# Shaping a minibinder against a bacterial carrier domain

A serine in an Asp-Ser-Leu motif is the landmark of this site on a bacterial carrier domain-containing protein. In carrier domains, such a serine typically bears the phosphopantetheine arm that holds substrates.

Target sequence: MHNLTTDSVLDELQPIFQEALDKPNLTVTLSSNAMNTPDWDSLAHIEIIEMVERHYKIKFGLGELQDLKDVNDLVKLTIEKVAKL

Starting minibinder, 93 residues: SERFKRRLFRVLDSPAFQELLESDPTFDEVRDYLRSQLDSEELDELLDIVADEIREVLEKGRARGKSAERIAEAIPFVFQQAIRELEAEEAAQ

Predicted structure:
Amino acid sequence: MHNLTTDSVLDELQPIFQEALDKPNLTVTLSSNAMNTPDWDSLAHIEIIEMVERHYKIKFGLGELQDLKDVNDLVKLTIEKVAKL
Amino acid sequence: SERFKRRLFRVLDSPAFQELLESDPTFDEVRDYLRSQLDSEELDELLDIVADEIREVLEKGRARGKSAERIAEAIPFVFQQAIRELEAEEAAQ
């Protein structure tokens, strides 16, 4: 079980985003979203979600995903889902 | 509207829609199906906005080896982003 904080999850998301967007030098922030991050298209989005689910051994529901606005929301949801394991 | 959004995402999450995506549909087939389930001007407006990206998801998702299930998850993301853009424009007026 990870000792999860906002900062630790954000750090672990970096290689996930870098791989999914094929941008090895990318750094995402808590305010990053599909509108302000180049190449974050729908196919990259599902790959990011798959990688997060696999990494943390969690599953996101469609209603949960549709409410996400930015990486901050993704980080908070991830922490919440892991805490409920 | 919130009712329209709930109905839209219920259709996008339905087993019937997943079966459609397993048949390797064109955008026209997806559009026609959604119109058959959601007789709404809000849907028509969204379809105009998302047409090119949905076509790309259907074409390139298979080329990248994504299952029909994962392609079905990408489509709600496309609609959600289009809705957010419309809502942001309304808030700015």
């Amino acid at each position: 079980m990870h000792n999860l904080t906002t900062d630790s999850v954000l750090d672990e998301l970096q290689p996930i985003f870098q791989e999914a967007l094929d941008k090895p030098n990318l750094t995402v922030t808590l305010s990053s979203n599909a509108m302000n991050t180049p190449d974050w298209d729908s196919l990259a989005h599902i790959e990011i979600i798959e990688m997060v689910e696999r990494h943390y051994k969690i599953k996101f529901g469609l209603g949960e995903l549709q409410d996400l606005k930015d990486v901050n929301d993704l980080v908070k949801l991830t922490i919440e889902k892991v805490a409920k394991l | 509207s919130e009712r329209f959004k709930r109905r839209l995402f219920r259709v996008l999450d339905s087993p019937a829609f997943q079966e459609l995506l397993e048949s390797d549909p064109t955008f026209d087939e997806v559009r026609d199906y959604l119109r058959s389930q959601l007789d709404s001007e809000e849907l028509d407006e969204l379809l105009d906005i998302v047409a090119d990206e949905i076509r790309e998801v259907l074409e390139k998702g298979r080329a990248r080896g994504k299952s029909a299930e994962r392609i079905a998850e990408a489509i709600p993301f496309v609609f959600q982003q289009a809705i957010r853009e419309l809502e942001a424009e309304e808030a700015a007026q």

The serine is target Ser42, and nearby helices offer hydrophobic side chains, including Leu43, Ile46 and Leu62, alongside the acidic Glu50 and Glu53. All structures and binding effects here are computed, not measured, and may be mistaken. Every mutation is in the binder, and each variant is compared with the working design, the best one up to that point.

## 1. Phe77→Ser

What happens when Phe77 in helix 5 becomes serine?

Result: The mutation is computed to be unfavorable. Phe77 rests against target Ala34, Ser42 and His45, whereas the serine variant cannot be placed with confidence. A small polar side chain probably leaves bare the surface that the ring covers.

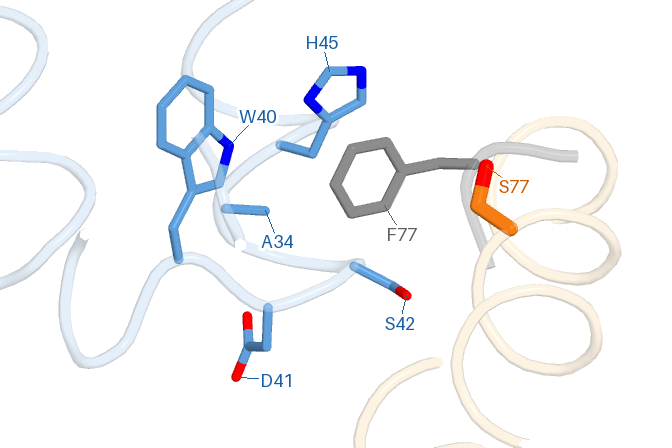
Phe77→Ser near target Ala34, Trp40, Ser42 and His45, with the old side chain gray, the new one orange and target residues blue. Dashes in these pictures mark polar contacts in a single prediction; only those that persist from model to model count as bonds in the text.

## 2. Glu73→Leu

How does leucine fare in place of Glu73 in helix 5?

Result: It is predicted to be neutral and is not kept. Glu73 only grazes target Ile46, so there may be little to lose. The variant's pose is uncertain, leaving no evidence that leucine finds a hydrophobic partner.

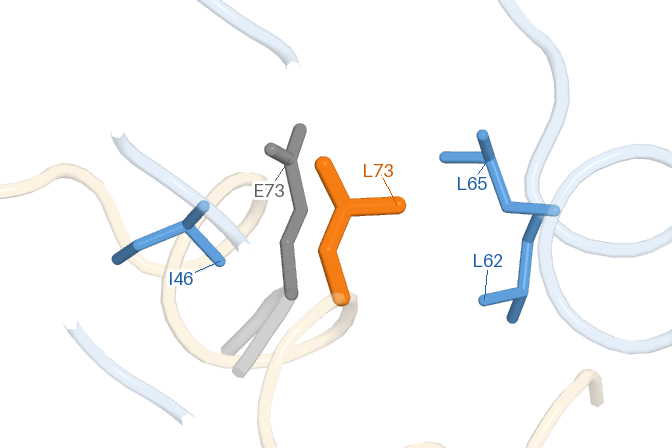
Glu73→Leu beside target Ile46, Leu62 and Leu65.

## 3. Glu85→Met

What does methionine do at position 85 of helix 5?

Result: The prediction is essentially unchanged, as is the working design. Glu85 brushes target Met35, and methionine makes no lasting contact. The position seems too peripheral for added hydrophobicity to matter.

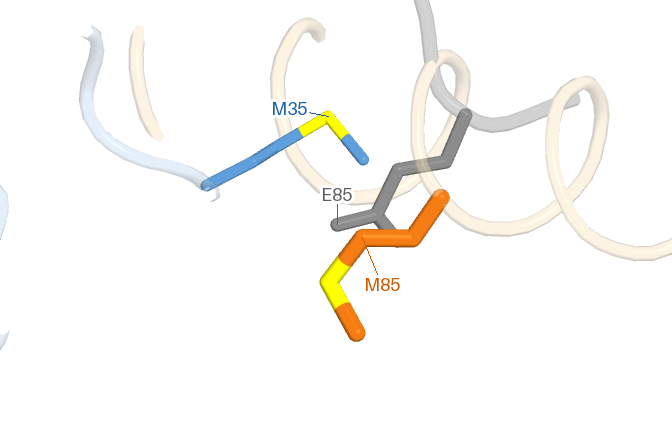
Glu85→Met with target Met35.

## 4. Arg64→Leu

What follows from replacing Arg64 in helix 4 with leucine?

Result: The variant comes out level in the prediction and is set aside. Arginine lies against target Leu43, while the shorter leucine has no consistent partner. That contact appears to contribute little.

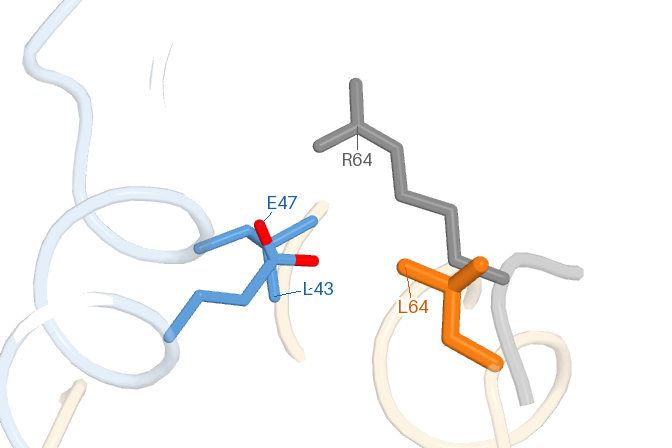
Arg64→Leu near target Leu43 and Glu47.

## 5. Arg70→Ala

What if Arg70 in helix 5 is trimmed to alanine?

Result: This is a predicted loss. Arg70 leans on target Ile46 and Glu50 and forms salt bridges with target Glu50 and Glu53. Alanine offers neither reach nor charge, and no reliable pose emerges. Arginine's pairing with the acidic patch seems to outweigh any repulsion from nearby target Lys59.

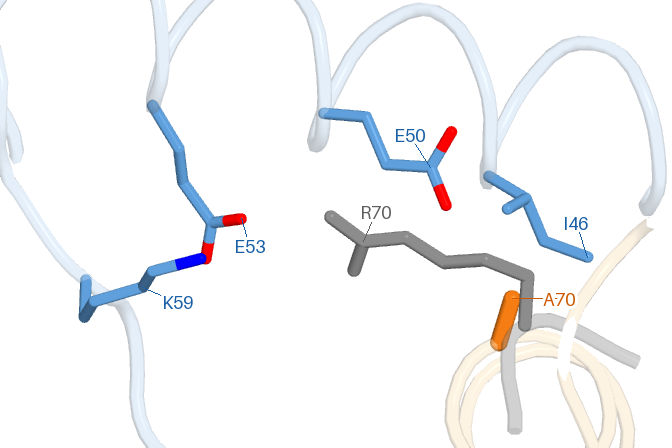
Arg70→Ala among target Ile46, Glu50, Glu53 and Lys59.

## 6. Phe77→Lys

How does the design respond to lysine at position 77?

Result: It comes out behind in the prediction. The phenylalanine's fit against target Ala34, Ser42 and His45 gives way to an uncertain pose. Lysine is longer than serine but is flexible and charged, so length alone apparently cannot replace a flat, nonpolar ring.

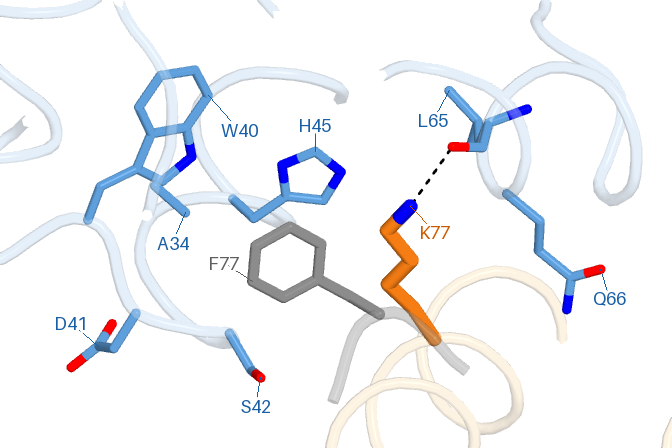
Phe77→Lys with target Ala34, Trp40, Ser42, His45 and Gln66.

## 7. Arg64→Phe and Arg84→Lys

What is the joint effect of phenylalanine at 64 in helix 4 and lysine at 84 in helix 5?

Result: The pair is predicted to be deleterious. In the working design, Arg64 touches target Leu43, while Arg84 hydrogen-bonds to the backbone of target Gln66 and Leu68 and rests on Lys69. The variant has no dependable placement. Lysine may reproduce those bonds poorly, or the ring may fit badly at 64; the two effects cannot be separated.

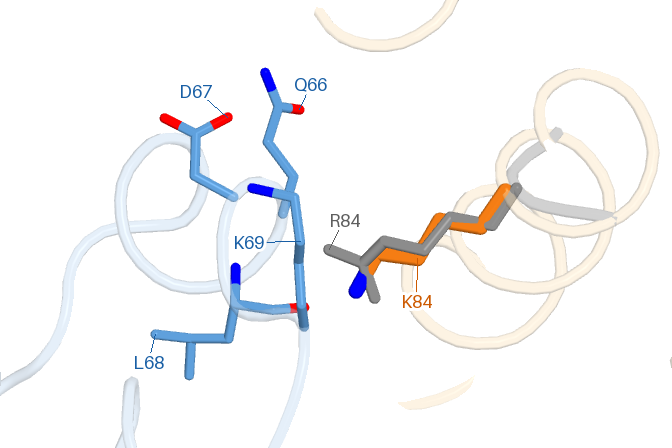
Arg84→Lys near target Gln66, Asp67, Leu68 and Lys69, with the variant laid onto the earlier design's pose.

## 8. Lys60→Val and Glu73→Gln

What comes of valine at 60 in helix 4 together with glutamine at 73?

Result: The pair is a predicted gain and becomes the working design. Lys60 hardly reaches target Leu43, but valine packs against it. Gln73 settles on target Leu62 and Leu65, where glutamate only skimmed Ile46. Binder Glu56 also meets target Leu43, while binder Ala74 loosens from Ile46.

Both mutations remove a charge beside hydrophobic surface, which plausibly eases burial. Neither can be credited alone, and the neutral prediction for Leu73 suggests that merely removing the charge at 73 is insufficient.

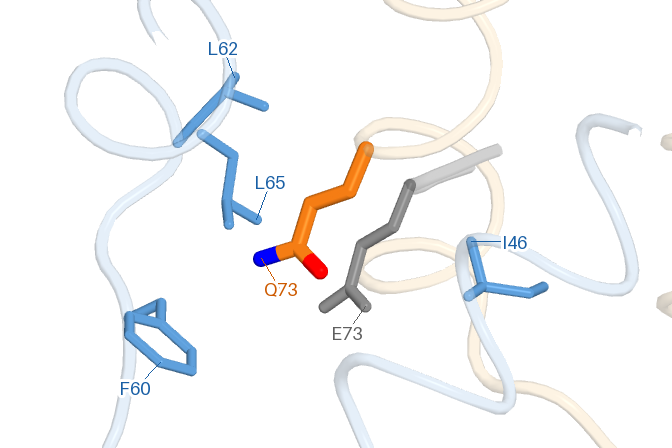
Glu73→Gln among target Ile46, Phe60, Leu62 and Leu65.

## 9. Phe9→Asp and Ala74→Leu

How do aspartate at 9 in helix 1 and leucine at 74 in helix 5 perform together?

Result: They bring a large predicted loss. Phe9 lies against target Gln66, and Ala74 lightly touches target Ser42 and Ile46; the variant's position is unresolved. Aspartate trades a packing ring for a charge, and leucine may crowd a narrow gap. Either or both could be responsible.

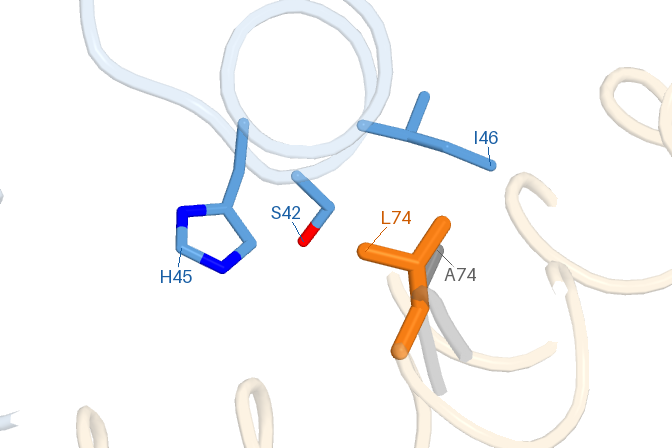
Ala74→Leu beside target Ser42, His45 and Ile46.

## 10. Ala72→Val

What happens when Ala72 in helix 5 becomes valine?

Result: The mutation is computed to be strongly unfavorable. Alanine makes only glancing contact with target Leu62, and the variant lacks a trustworthy pose, so the contacts do not explain the size of the effect. Valine's branched side chain suits helices less well and might disturb the binder's own packing.

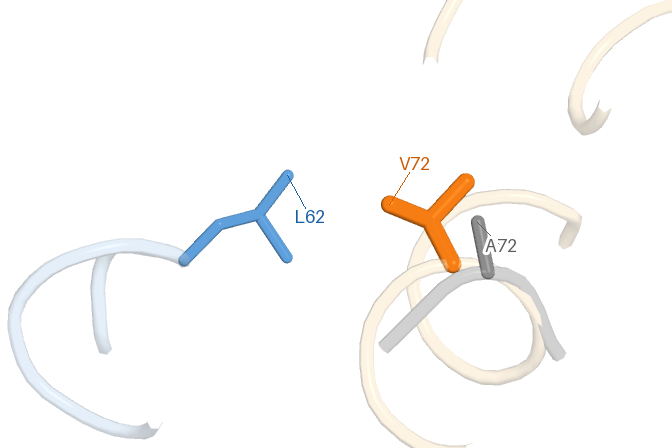
Ala72→Val with target Leu62.

## 11. Lys66→Arg

What does arginine do in place of the binder's loop residue Lys66?

Result: The variant falls behind in the prediction. Lysine lies along target Ile46 and Glu50 and forms salt bridges with Glu47 and Glu50. Arginine keeps the charge but yields no clear pose, suggesting that its broader tip fits this spot less well.

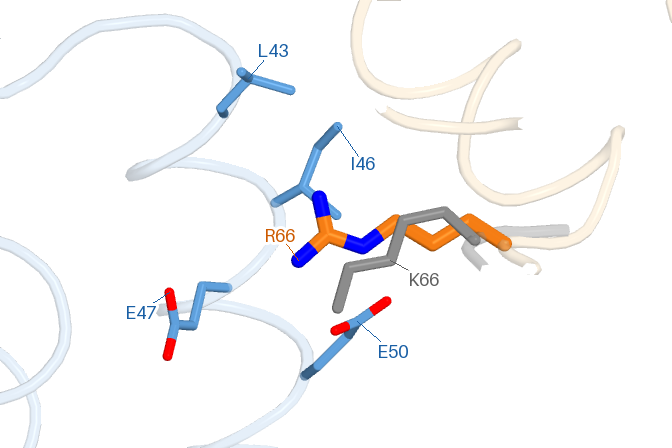
Lys66→Arg near target Leu43, Ile46, Glu47 and Glu50.

## 12. Gln80→Tyr

How does tyrosine fare at position 80 of helix 5?

Result: It is predicted to be deleterious. Gln80 hydrogen-bonds to the backbone of target Gln66, and the tyrosine variant cannot be positioned reliably. A rigid ring probably cannot present its hydroxyl where the flexible glutamine puts its amide.

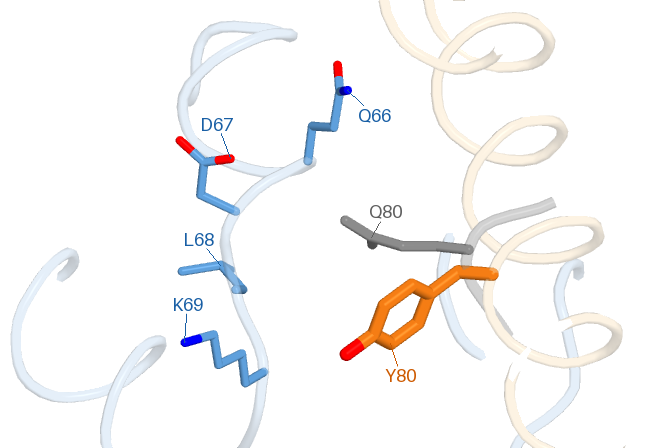
Gln80→Tyr beside target Gln66, Asp67, Leu68 and Lys69.

## 13. Glu53→Gln and Val60→Ala

What if helix 4 takes glutamine at 53 and alanine at 60?

Result: The combination is a predicted loss. Binder Glu53 hydrogen-bonds to the side chain and backbone of target Ser42, and Val60 packs against target Leu43. Glutamine is a weaker hydrogen-bond acceptor and alanine covers less surface. With both changed and the pose in doubt, the cause stays open.

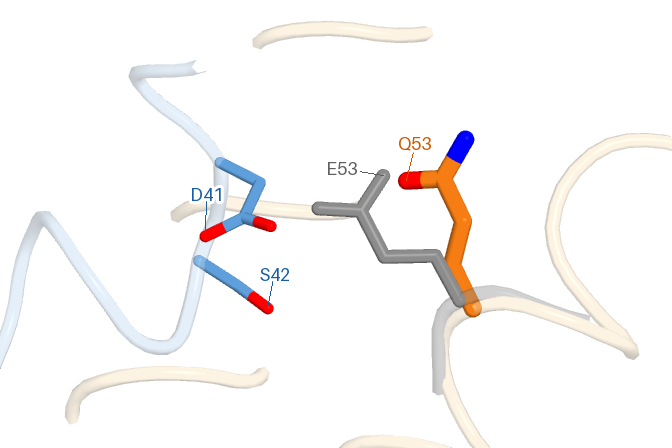
Glu53→Gln with target Asp41 and Ser42.

## 14. Val78→Ile

What follows when Val78 in helix 5 becomes isoleucine?

Result: The mutation is predicted to be beneficial and joins the working design. Valine scarcely reaches target Ser42, whereas isoleucine packs against it. The extra carbon seems to close a small gap while preserving the side chain's branched, nonpolar character.

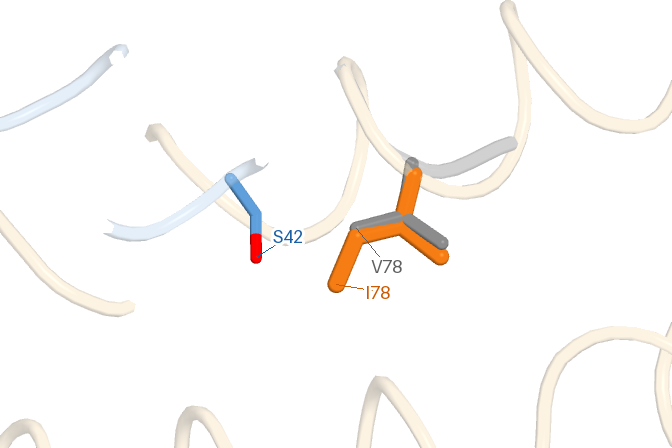
Val78→Ile beside target Ser42.

## 15. Pro76→Ser

How does the design respond to serine in place of Pro76 in helix 5?

Result: It comes out far ahead in the prediction, and Ser76 is carried forward. Proline simply rests on target Gln66, while serine hydrogen-bonds to it. Serine also restores the backbone NH that proline lacks, which may let the helix sit more regularly.

Binder Ala74 regains its packing on target Ile46. Meanwhile, binder Glu56 leaves target Leu43 and binder Glu53 loses its hydrogen bonds to target Ser42, so those contacts appear dispensable in this arrangement.

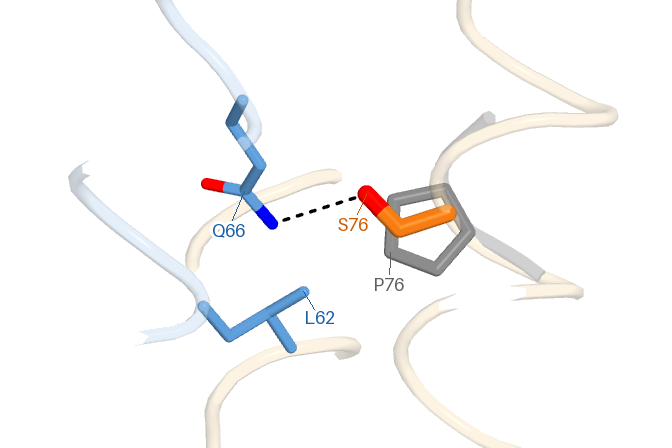
Pro76→Ser near target Leu62 and Gln66.

## 16. Val57→Ala and Arg84→Glu

What is the effect of alanine at 57 in helix 4 combined with glutamate at 84?

Result: The pair is computed to be neutral and is not adopted. Val57 packs against target Leu43, while alanine only grazes it and Ser42. Arg84's hydrogen bond to the backbone of target Leu68 disappears, with glutamate just brushing Met35. Binder Glu56 returns to target Leu43 and may compensate. Arginine at 84 therefore looks nonessential here, although opposing effects could be cancelling.

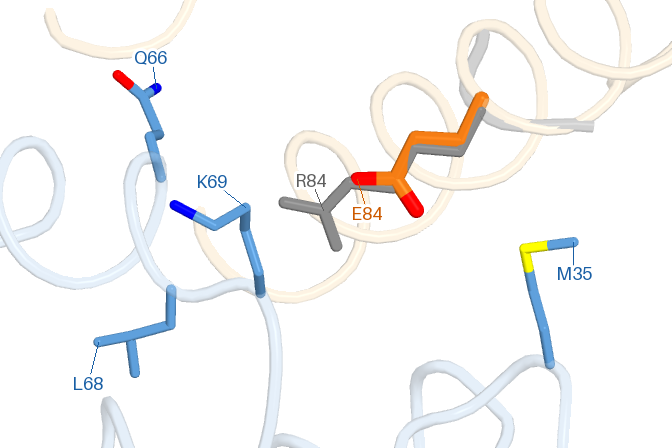
Arg84→Glu among target Met35, Gln66, Leu68 and Lys69.

## 17. Leu12→Met and Phe77→Met

What do methionines at 12 in helix 1 and at 77 do together?

Result: They are computed to be highly unfavorable. Leu12 only skims target Leu62 and Gln66, but Phe77 now nestles against target Ala34, Trp40, Asp41, Ser42 and His45. No convincing pose is found for the variant. Loss of the ring is the likelier cause, given the serine and lysine results, though Met12 may contribute.

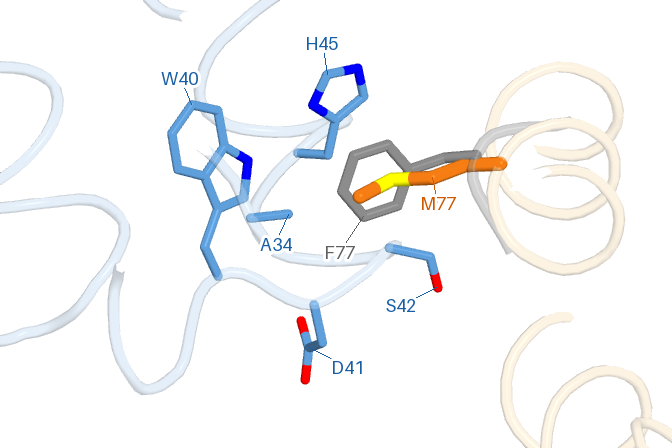
Phe77→Met with target Ala34, Trp40, Asp41, Ser42 and His45.

## 18. Glu59→Arg

What happens when the charge of Glu59 in helix 4 is reversed with arginine?

Result: The prediction shows no appreciable change, and glutamate stays. Neither side chain keeps in contact with the target, which probably explains why the sign of the charge matters so little.

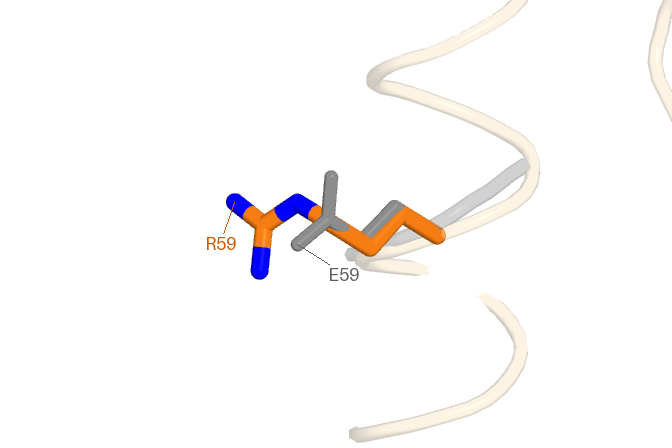
Glu59→Arg, with no target residue close enough to be drawn.

## The resulting design

The best design overall is variant 15, which carries Lys60→Val, Glu73→Gln, Pro76→Ser and Val78→Ile. It comes out far ahead of the starting design in the prediction, and its interface is modelled with confidence.

Final sequence: SERFKRRLFRVLDSPAFQELLESDPTFDEVRDYLRSQLDSEELDELLDIVADEIREVLEVGRARGKSAERIAQAISFIFQQAIRELEAEEAAQ

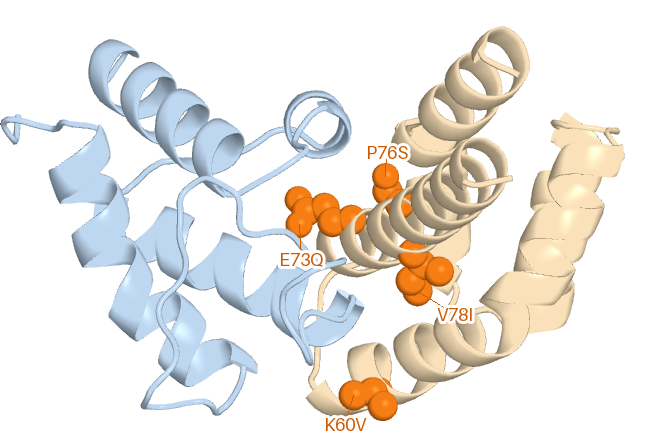
The whole final complex, with the target pale blue, the binder pale orange and side chains that differ from the start as orange spheres.

## What this target wants from a binder

The predictions favor an interface built on binder helix 5. Its center is an aromatic ring, Phe77, against the target surface formed by Ala34, Trp40, Asp41, Ser42 and His45, with Ile78 adding nonpolar contact at Ser42. The target's acidic patch suits the positive charges of binder Arg70 and Lys66. Target Gln66 suits modestly sized polar partners: binder Ser76 for a hydrogen bond and Gln80 to reach its backbone.

The target's exposed leucines appear to prefer uncharged neighbors, with binder Val60 on Leu43 and Gln73 on Leu62 and Leu65, though that evidence comes from a paired change. Binder Phe9 and Ala74 are worth retaining on similarly joint evidence.

On the binder, the predictions argue against proline at 76, valine at 72, tyrosine at 80, arginine at 66, and giving up the ring at 77 or the arginine at 70. They show little benefit from the changes tried at peripheral positions 59 and 85.